Scientist: How does a helical binder grip a sheet where greasy side chains lie among charged ones? The target is an ester cyclase from Actinomycetota: MRASQQKHFGGDHMSDIKALTQSVYGEMSQDGDIDTMVDTYFAEDFVEHEEIPGLEETGRDIPRVMFRMMRGAIPDMRAEVDLLIAEGDKVMAYGAFLGTHSGEFMGMPASGQAVRIPFADILQWRDGKIAGHWGVSDMSSMLAGGA

The starting minibinder has 94 residues: SELEELDRKIERVARKMLQDARELFRLADELHANENNPDADRAERRARSRELRKQIKETFEKLMEHMKEHRELQRERRELRRGSGSGSGSSSRR

Predicted starting complex, target first:
């Protein structure tokens, strides 16, 4: 099987970045390799625009650490994307992460409860890769035990 | 009907969410332009960035409120359909 059967990200730009955005959330819902996912979808000069207290990492190391932390806490995590809105080089994704809080999270022991983490993310795309991110999420179900 | 009224509310909230997303896209573009402006005084650039980040945060808060409302209306719609079993055609005018 040749790598040449892969399609370049130079087609219909608006449809391409919506589809790419869906693929990223699909990869978050998988057992796949986090480093491969980050290298595939995030630009080398990626910028996280949200301030994350206590995080020392920069660039693409931010999503590596965040995805590992979330997967460790919620190994069965799935993303339910309810709405995608694309304009220019940006896609806004609205939805929730779902799963069971069965692992440690930021020093807090697992609650064992089902969790629902609503989110809204803006992904800025450049040359088929995420160059920037803004977002918000409601992590309260991780603290209250969900359900 | 109750179903038609609920559909109108859902549509109205969806339009507000679209407006919030477009405002966020505009603010993100302004923040990028400001942070990459070689002519801006350093202190003025930082002050403008703080203001833009504040506006982004406020708009995300509005979006989260609309997201919560949208979810509740959709749940309400599912419950109404389970009870009535009706199919509505009135929303086709939009």
């Amino acid at each position: 099987m040749r790598a040449s059967q892969q399609k370049h990200f130079g087609g219909d730009h608006m449809s391409d970045i919506k589809a790419l955005t869906q693929s990223v959330y699909g990869e978050m819902s998988q057992d796949g390799d986090i480093d491969t996912m980050v290298d595939t979808y995030f630009a080398e000069d990626f910028v996280e625009h949200e301030e994350i207290p206590g995080l020392e990492e920069t660039g693409r190391d931010i999503p590596r650490v965040m995805f590992r932390m979330m997967r460790g806490a919620i190994p069965d995590m799935r993303a339910e994307v309810d709405l995608l809105i694309a304009e220019g080089d940006k896609v806004m994704a609205y939805g929730a992460f779902l799963g069971t809080h069965s692992g440690e999270f930021m020093g807090m022991p697992a609650s064992g409860q089902a969790v629902r983490i609503p989110f809204a993310d803006i992904l800025q795309w450049r040359d088929g890769k995420i160059a920037g991110h803004w977002g918000v999420s409601d992590m309260s179900s991780m603290l209250a035990g969900g359900a | 009907s109750e179903l038609e009224e609920l559909d109108r509310k859902i549509e109205r909230v969806a339009r507000k969410m679209l407006q919030d997303a477009r405002e966020l896209f505009r603010l993100a573009d302004e923040l990028h332009a400001n942070e990459n402006n070689p002519d801006a005084d350093r202190a003025e650039r930082r002050a403008r960035s703080r203001e833009l980040r504040k506006q982004i945060k406020e708009t995300f808060e509005k979006l989260m409120e609309h997201m919560k409302e949208h979810r509740e209306l959709q749940r309400e719609r599912r419950e109404l359909r389970r009870g009535s079993g009706s199919g509505s055609g009135s929303s086709s005018r939009r």

Colleague: It has to cover the nonpolar patch while accommodating the charges. Every structure and binding outcome here is computed rather than measured.

Scientist: Would p.Ala21His in the binder count as affinity-maturing?

Colleague: No, it sharply erodes predicted affinity. Ala21, in the first helix, nestles against target Ile85 and Met92. The mutant has no reliable docking, perhaps because histidine is too bulky and polar there.

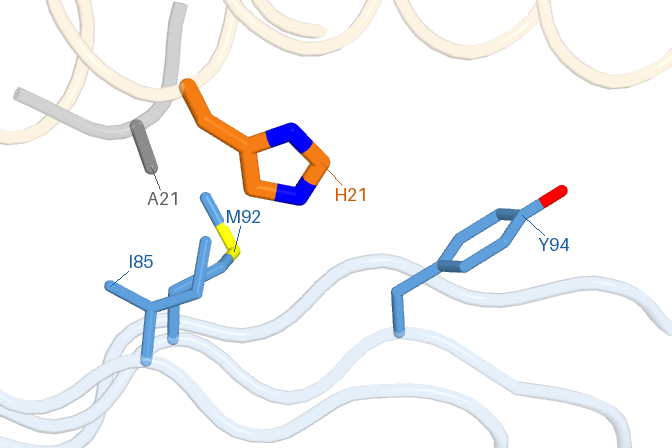
The p.Ala21His site beside target Ile85 and Met92, with the old side chain gray, the new orange and target residues blue. The close-ups each come from a single predicted structure, whose polar contacts are dashed; the text follows the consensus of the predictions, so the two can differ.

Scientist: If we swap in p.Leu18Ile, p.Phe25Tyr and p.Asp29Phe, does the binder hold on differently?

Colleague: Yes, it is predicted to lose much of its hold. Originally, Leu18 touches target Ile85, Phe25 spans a patch including target Val91, Met92 and Ile122, and Asp29 pairs with target Lys90. Burying a hydroxyl or losing that salt bridge could hurt, but the mutant's placement is uncertain.

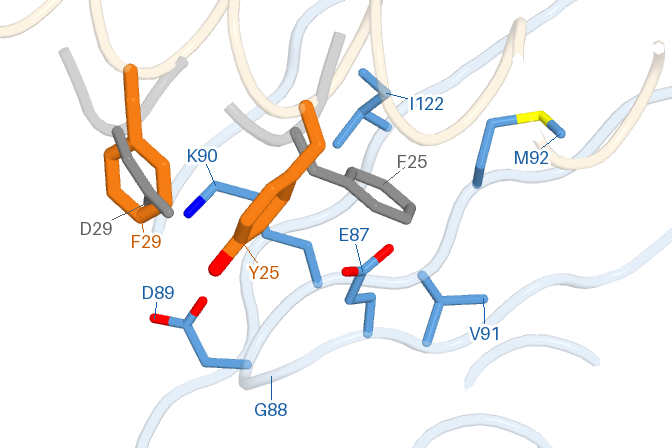
The p.Phe25Tyr and p.Asp29Phe sites with target Lys90, Met92 and Ile122.

Scientist: With p.Leu18Tyr, p.Arg22Asn and p.Phe60Gln, would it hold more firmly?

Colleague: No, far less firmly in the model, with no dependable pose. Arg22's salt bridge to target Glu87 goes, as does the second helix's Phe60 ring against target Ile122, Trp134 and Val136. Either loss could matter, as could crowding by Tyr18.

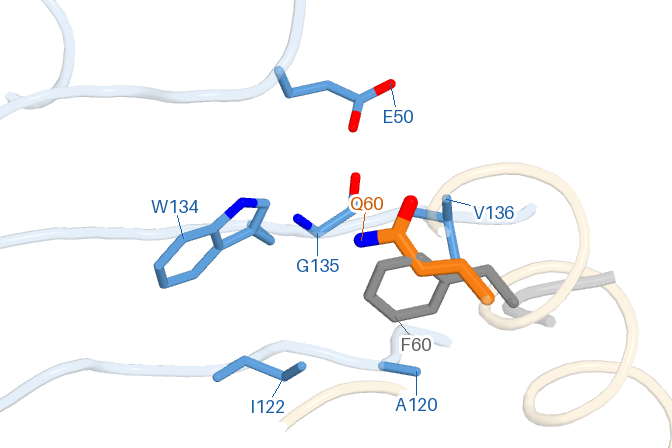
The p.Phe60Gln site with target Ile122, Trp134 and Val136.

Scientist: Tell me what p.Ala21Ile, p.Ile56Leu and p.Arg71Lys do to affinity.

Colleague: They greatly lower predicted affinity, leaving the docking unresolved. Ile56 lies against target Trp134 and Arg71 against target Arg116, and both replacements are conservative. Crowding at binder position 21 is my suspicion, though this mutant doesn't isolate it.

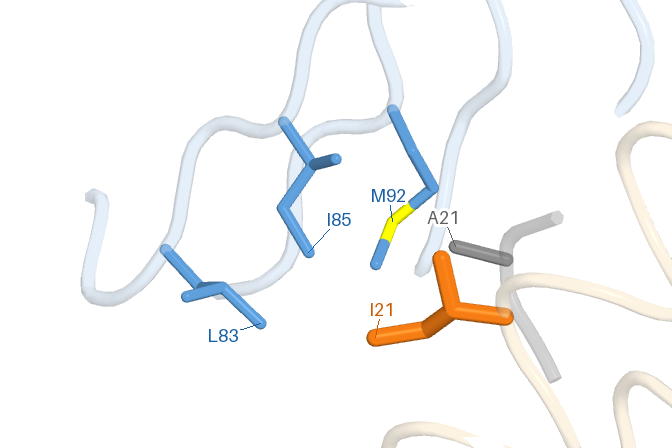
The p.Ala21Ile site with target Leu83, Ile85 and Met92.

Scientist: Is binding lower or higher after p.Phe25Gln?

Colleague: Much lower, as predicted here, and no convincing complex emerges. A flexible amide probably cannot replace the broad ring covering target Ile85, Val91, Met92 and Ile122.

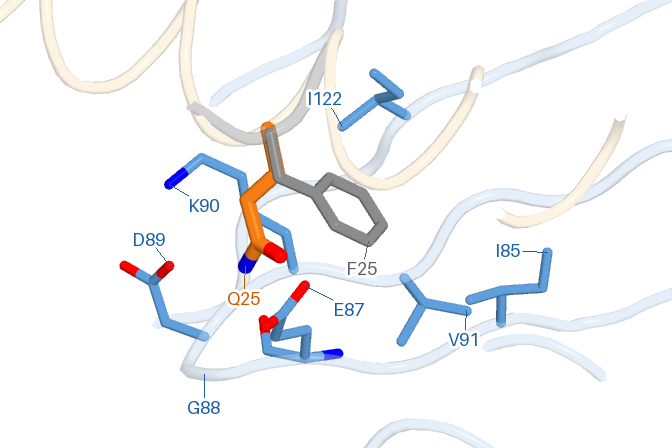
An overlay of p.Phe25Gln on the earlier pose, with target Ile85, Val91 and Ile122.

Scientist: What is your best estimate: does p.Ala28Ile strengthen, weaken or preserve binding?

Colleague: It strengthens predicted binding. Isoleucine keeps alanine's contacts with target Lys90 and Trp134 and also reaches Ile122, plausibly filling spare nonpolar space. Binder His32 now hydrogen-bonds to target Gln124 and leans on Trp134, while binder Leu63 meets target Ala120. This becomes the best design so far, and Ile28 carries forward.

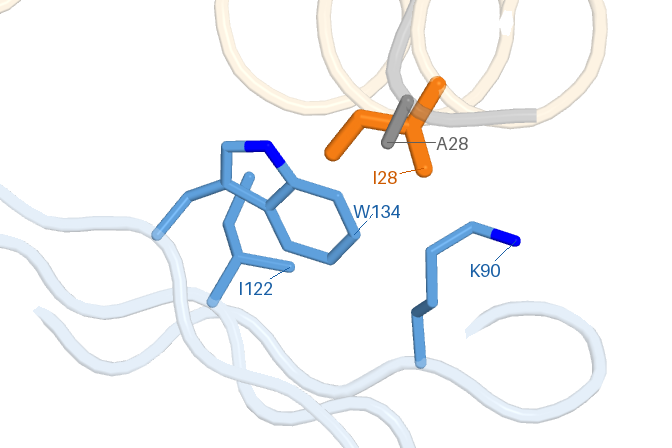
The p.Ala28Ile site with target Lys90, Ile122 and Trp134.

Scientist: On that background, does p.Leu24Val mature affinity?

Colleague: No, computed affinity falls steeply. Valine touches target Ile122 just as leucine does, but binder His32 loses its contacts with target Gln124 and Trp134. The shorter, beta-branched side chain may change how the first helix sits.

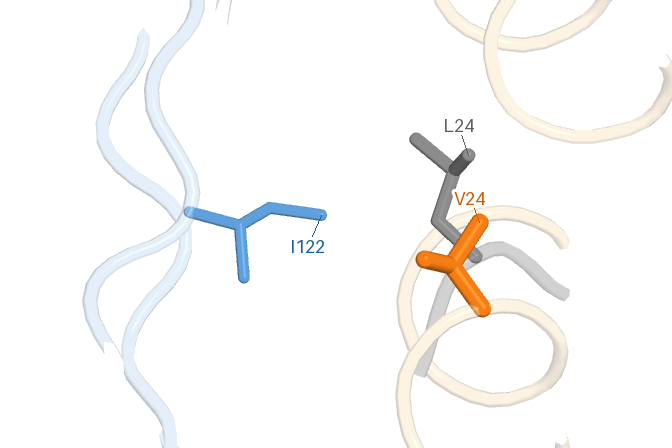
The p.Leu24Val site with target Ile122.

Scientist: Does swapping in p.Phe25Gly change the hold?

Colleague: Yes, the predicted hold is far weaker, without a trustworthy pose. Glycine removes the side chain spanning target Ile85 to Ile122 and may loosen the helix. Like glutamine, it suggests that the ring's packing matters.

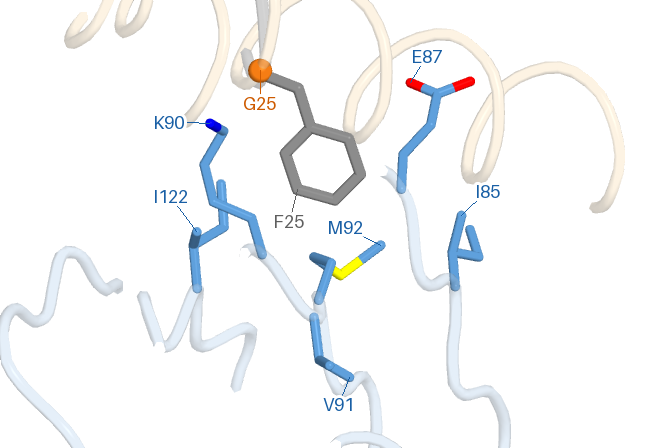
An overlay of p.Phe25Gly on the earlier pose, with target Ile85, Met92 and Ile122.

Scientist: Would p.Leu24Ile, p.Phe25Leu and p.Phe60Ile give a firmer grip?

Colleague: No, the expected grip is far looser, and the docking is unclear. All three original residues meet target Ile122. Their replacements remain hydrophobic, so shape and reach seem to matter too, although I cannot blame any one change.

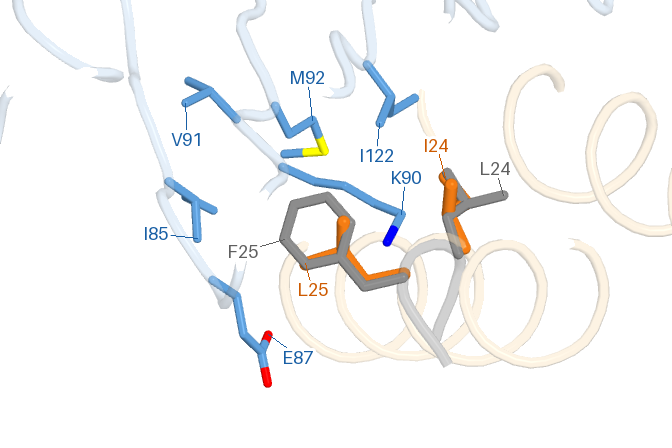
The p.Phe25Leu and p.Leu24Ile sites with target Ile85, Met92 and Ile122.

Scientist: Tell me how p.Ile28Gln, p.Asp29Arg and p.Met67Val affect affinity.

Colleague: They lower modelled affinity severely. With no reliable pose, I can only infer why. Gln28 brings polarity toward target Trp134, Arg29 replaces attraction to target Lys90 with like charge, and Val67 may not reach across target Tyr94, Pro118, Phe119 and Ala120 as methionine does.

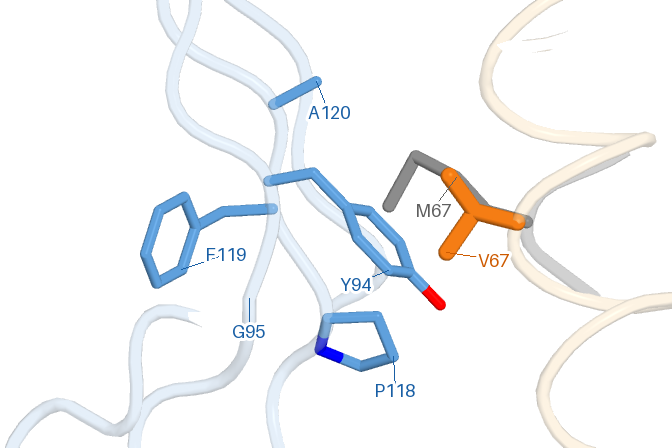
An overlay of p.Met67Val on the earlier pose, with target Tyr94, Pro118 and Phe119.

Scientist: Is binding lower or higher after p.Arg71Glu?

Colleague: Neither; predicted binding is essentially the same. Arg71 faces the like-charged target Arg116, whereas glutamate forms a salt bridge with it, hydrogen-bonds to target Tyr94 and touches Pro118. However, it approaches the negative target Asp82, and binder His32 slips off target Trp134. These effects may cancel, and the replacement isn't kept.

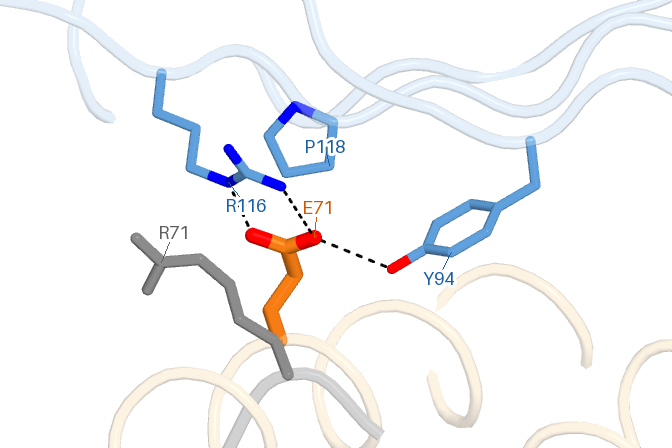
The p.Arg71Glu site with target Tyr94, Arg116 and Pro118.

Scientist: Would you estimate that p.Lys68Gln, p.Arg71Tyr and p.Arg93Tyr strengthen, weaken or preserve binding?

Colleague: They strengthen it, by this prediction. Tyr71 still rests against target Arg116, without arginine's positive charge. Binder positions 68, in the second helix, and 93, in a loop, make no lasting target contact before or after. Relieved repulsion is plausible, but each replacement removes a positive charge, so none earns sole credit. All three join Ile28 in the best design so far.

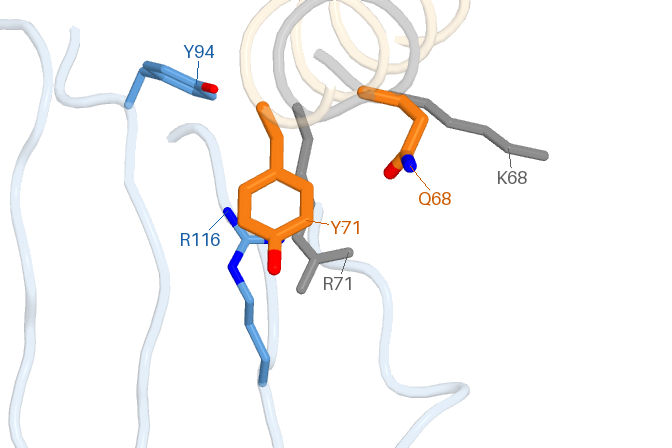
The p.Arg71Tyr and p.Lys68Gln sites with target Tyr94 and Arg116.

Scientist: Would p.Leu24Tyr, p.His70Asp and p.Tyr71Phe be affinity-maturing?

Colleague: No, they badly erode predicted affinity and leave the placement in doubt. Tyr24 may crowd target Ile122, Asp70 adds charge where histidine only grazes target Tyr94, and Phe71 drops a hydroxyl near target Arg116. Their effects can't be separated.

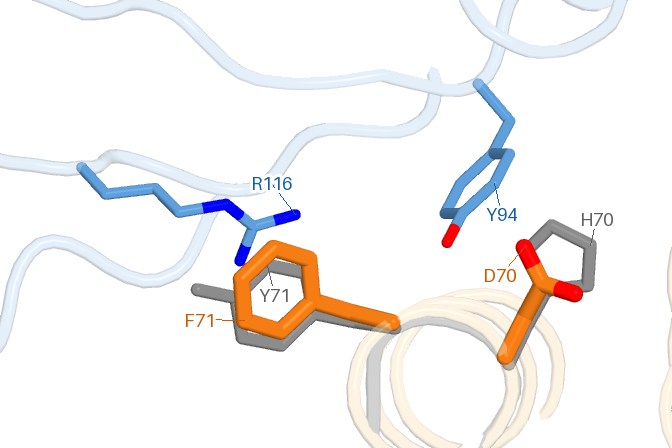
An overlay of p.Tyr71Phe and p.His70Asp on the earlier pose, with target Tyr94 and Arg116.

Scientist: If we swap in p.Met67Ile, does it hold on differently?

Colleague: Yes, it loses hold in the model. Isoleucine still touches target Tyr94, but loses the backbone hydrogen bond to it and the contacts with Pro118, Phe119 and Ala120. Binder Met64 picks up target Pro118 and Phe119, while binder Ala21 leaves target Ile85. Methionine's long, unbranched chain seems to follow this surface better.

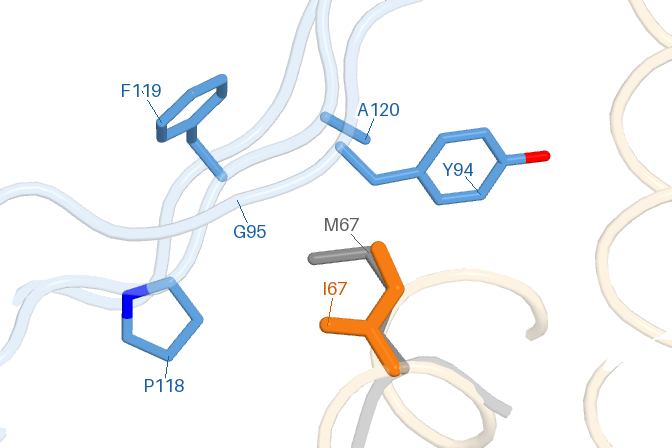
The p.Met67Ile site with target Tyr94, Pro118, Phe119 and Ala120.

Scientist: Would it hold more firmly with p.Ile28Trp?

Colleague: No, far less firmly by prediction, with no clear docking. The space among target Lys90, Ile122 and Trp134 apparently welcomes something larger than alanine but cannot fit an indole.

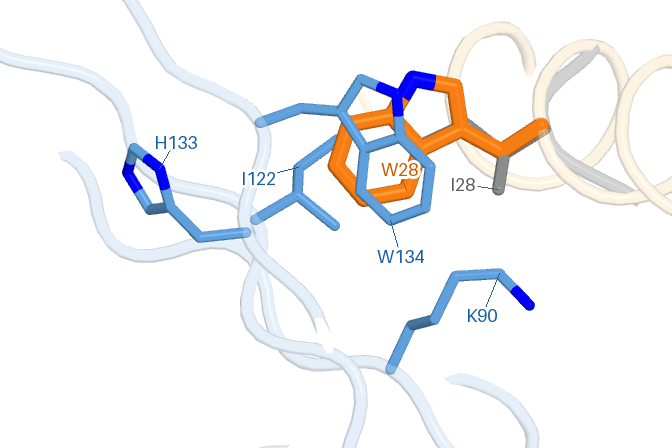
An overlay of p.Ile28Trp on the earlier pose, with target Lys90, Ile122 and Trp134.

Scientist: Tell me what p.Ala21Glu does to affinity.

Colleague: It lowers expected affinity drastically, and no credible pose remains. Glutamate probably forces bulk and charge against target Ile85 and Met92. Histidine and isoleucine also outsize alanine, which fits a tight space here.

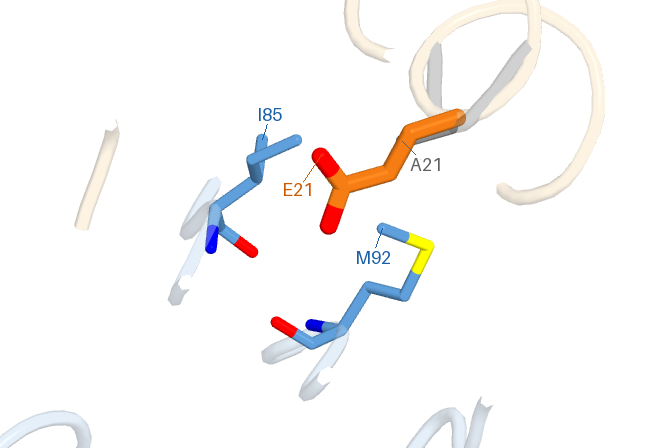
An overlay of p.Ala21Glu on the earlier pose, with target Ile85 and Met92.

Scientist: Which design is best overall?

Colleague: The one carrying p.Ala28Ile, p.Lys68Gln, p.Arg71Tyr and p.Arg93Tyr, with a confidently modelled interface and far better predicted binding than the start: SELEELDRKIERVARKMLQDARELFRLIDELHANENNPDADRAERRARSRELRKQIKETFEKLMEHMQEHYELQRERRELRRGSGSGSGSSSYR

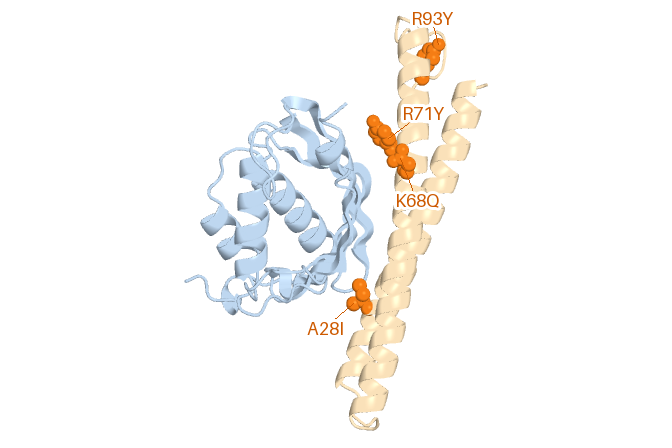
The whole final complex, target pale blue and binder pale orange, with side chains that differ from the start as orange spheres.

Scientist: So what does this target want from a binder?

Colleague: The predictions favor closely fitted nonpolar side chains. On the binder's first helix, that means tiny Ala21 against target Ile85 and Met92, aromatic Phe25 across the sheet, and Leu24 and medium-sized Ile28 around target Ile122. On the second, they favor flexible Met67 beside target Tyr94 and probably aromatic Phe60 against target Trp134, though Phe60 changes only in combinations.

Among the polar contacts, the favored design pairs Asp29 with target Lys90, His32 with target Gln124, and neutral Tyr71 with target Arg116, where adding a salt bridge brings no clear predicted gain. The predictions argue against enlarging binder position 21, removing the ring at 25, overfilling 28, or putting shorter, beta-branched side chains at 24 and 67.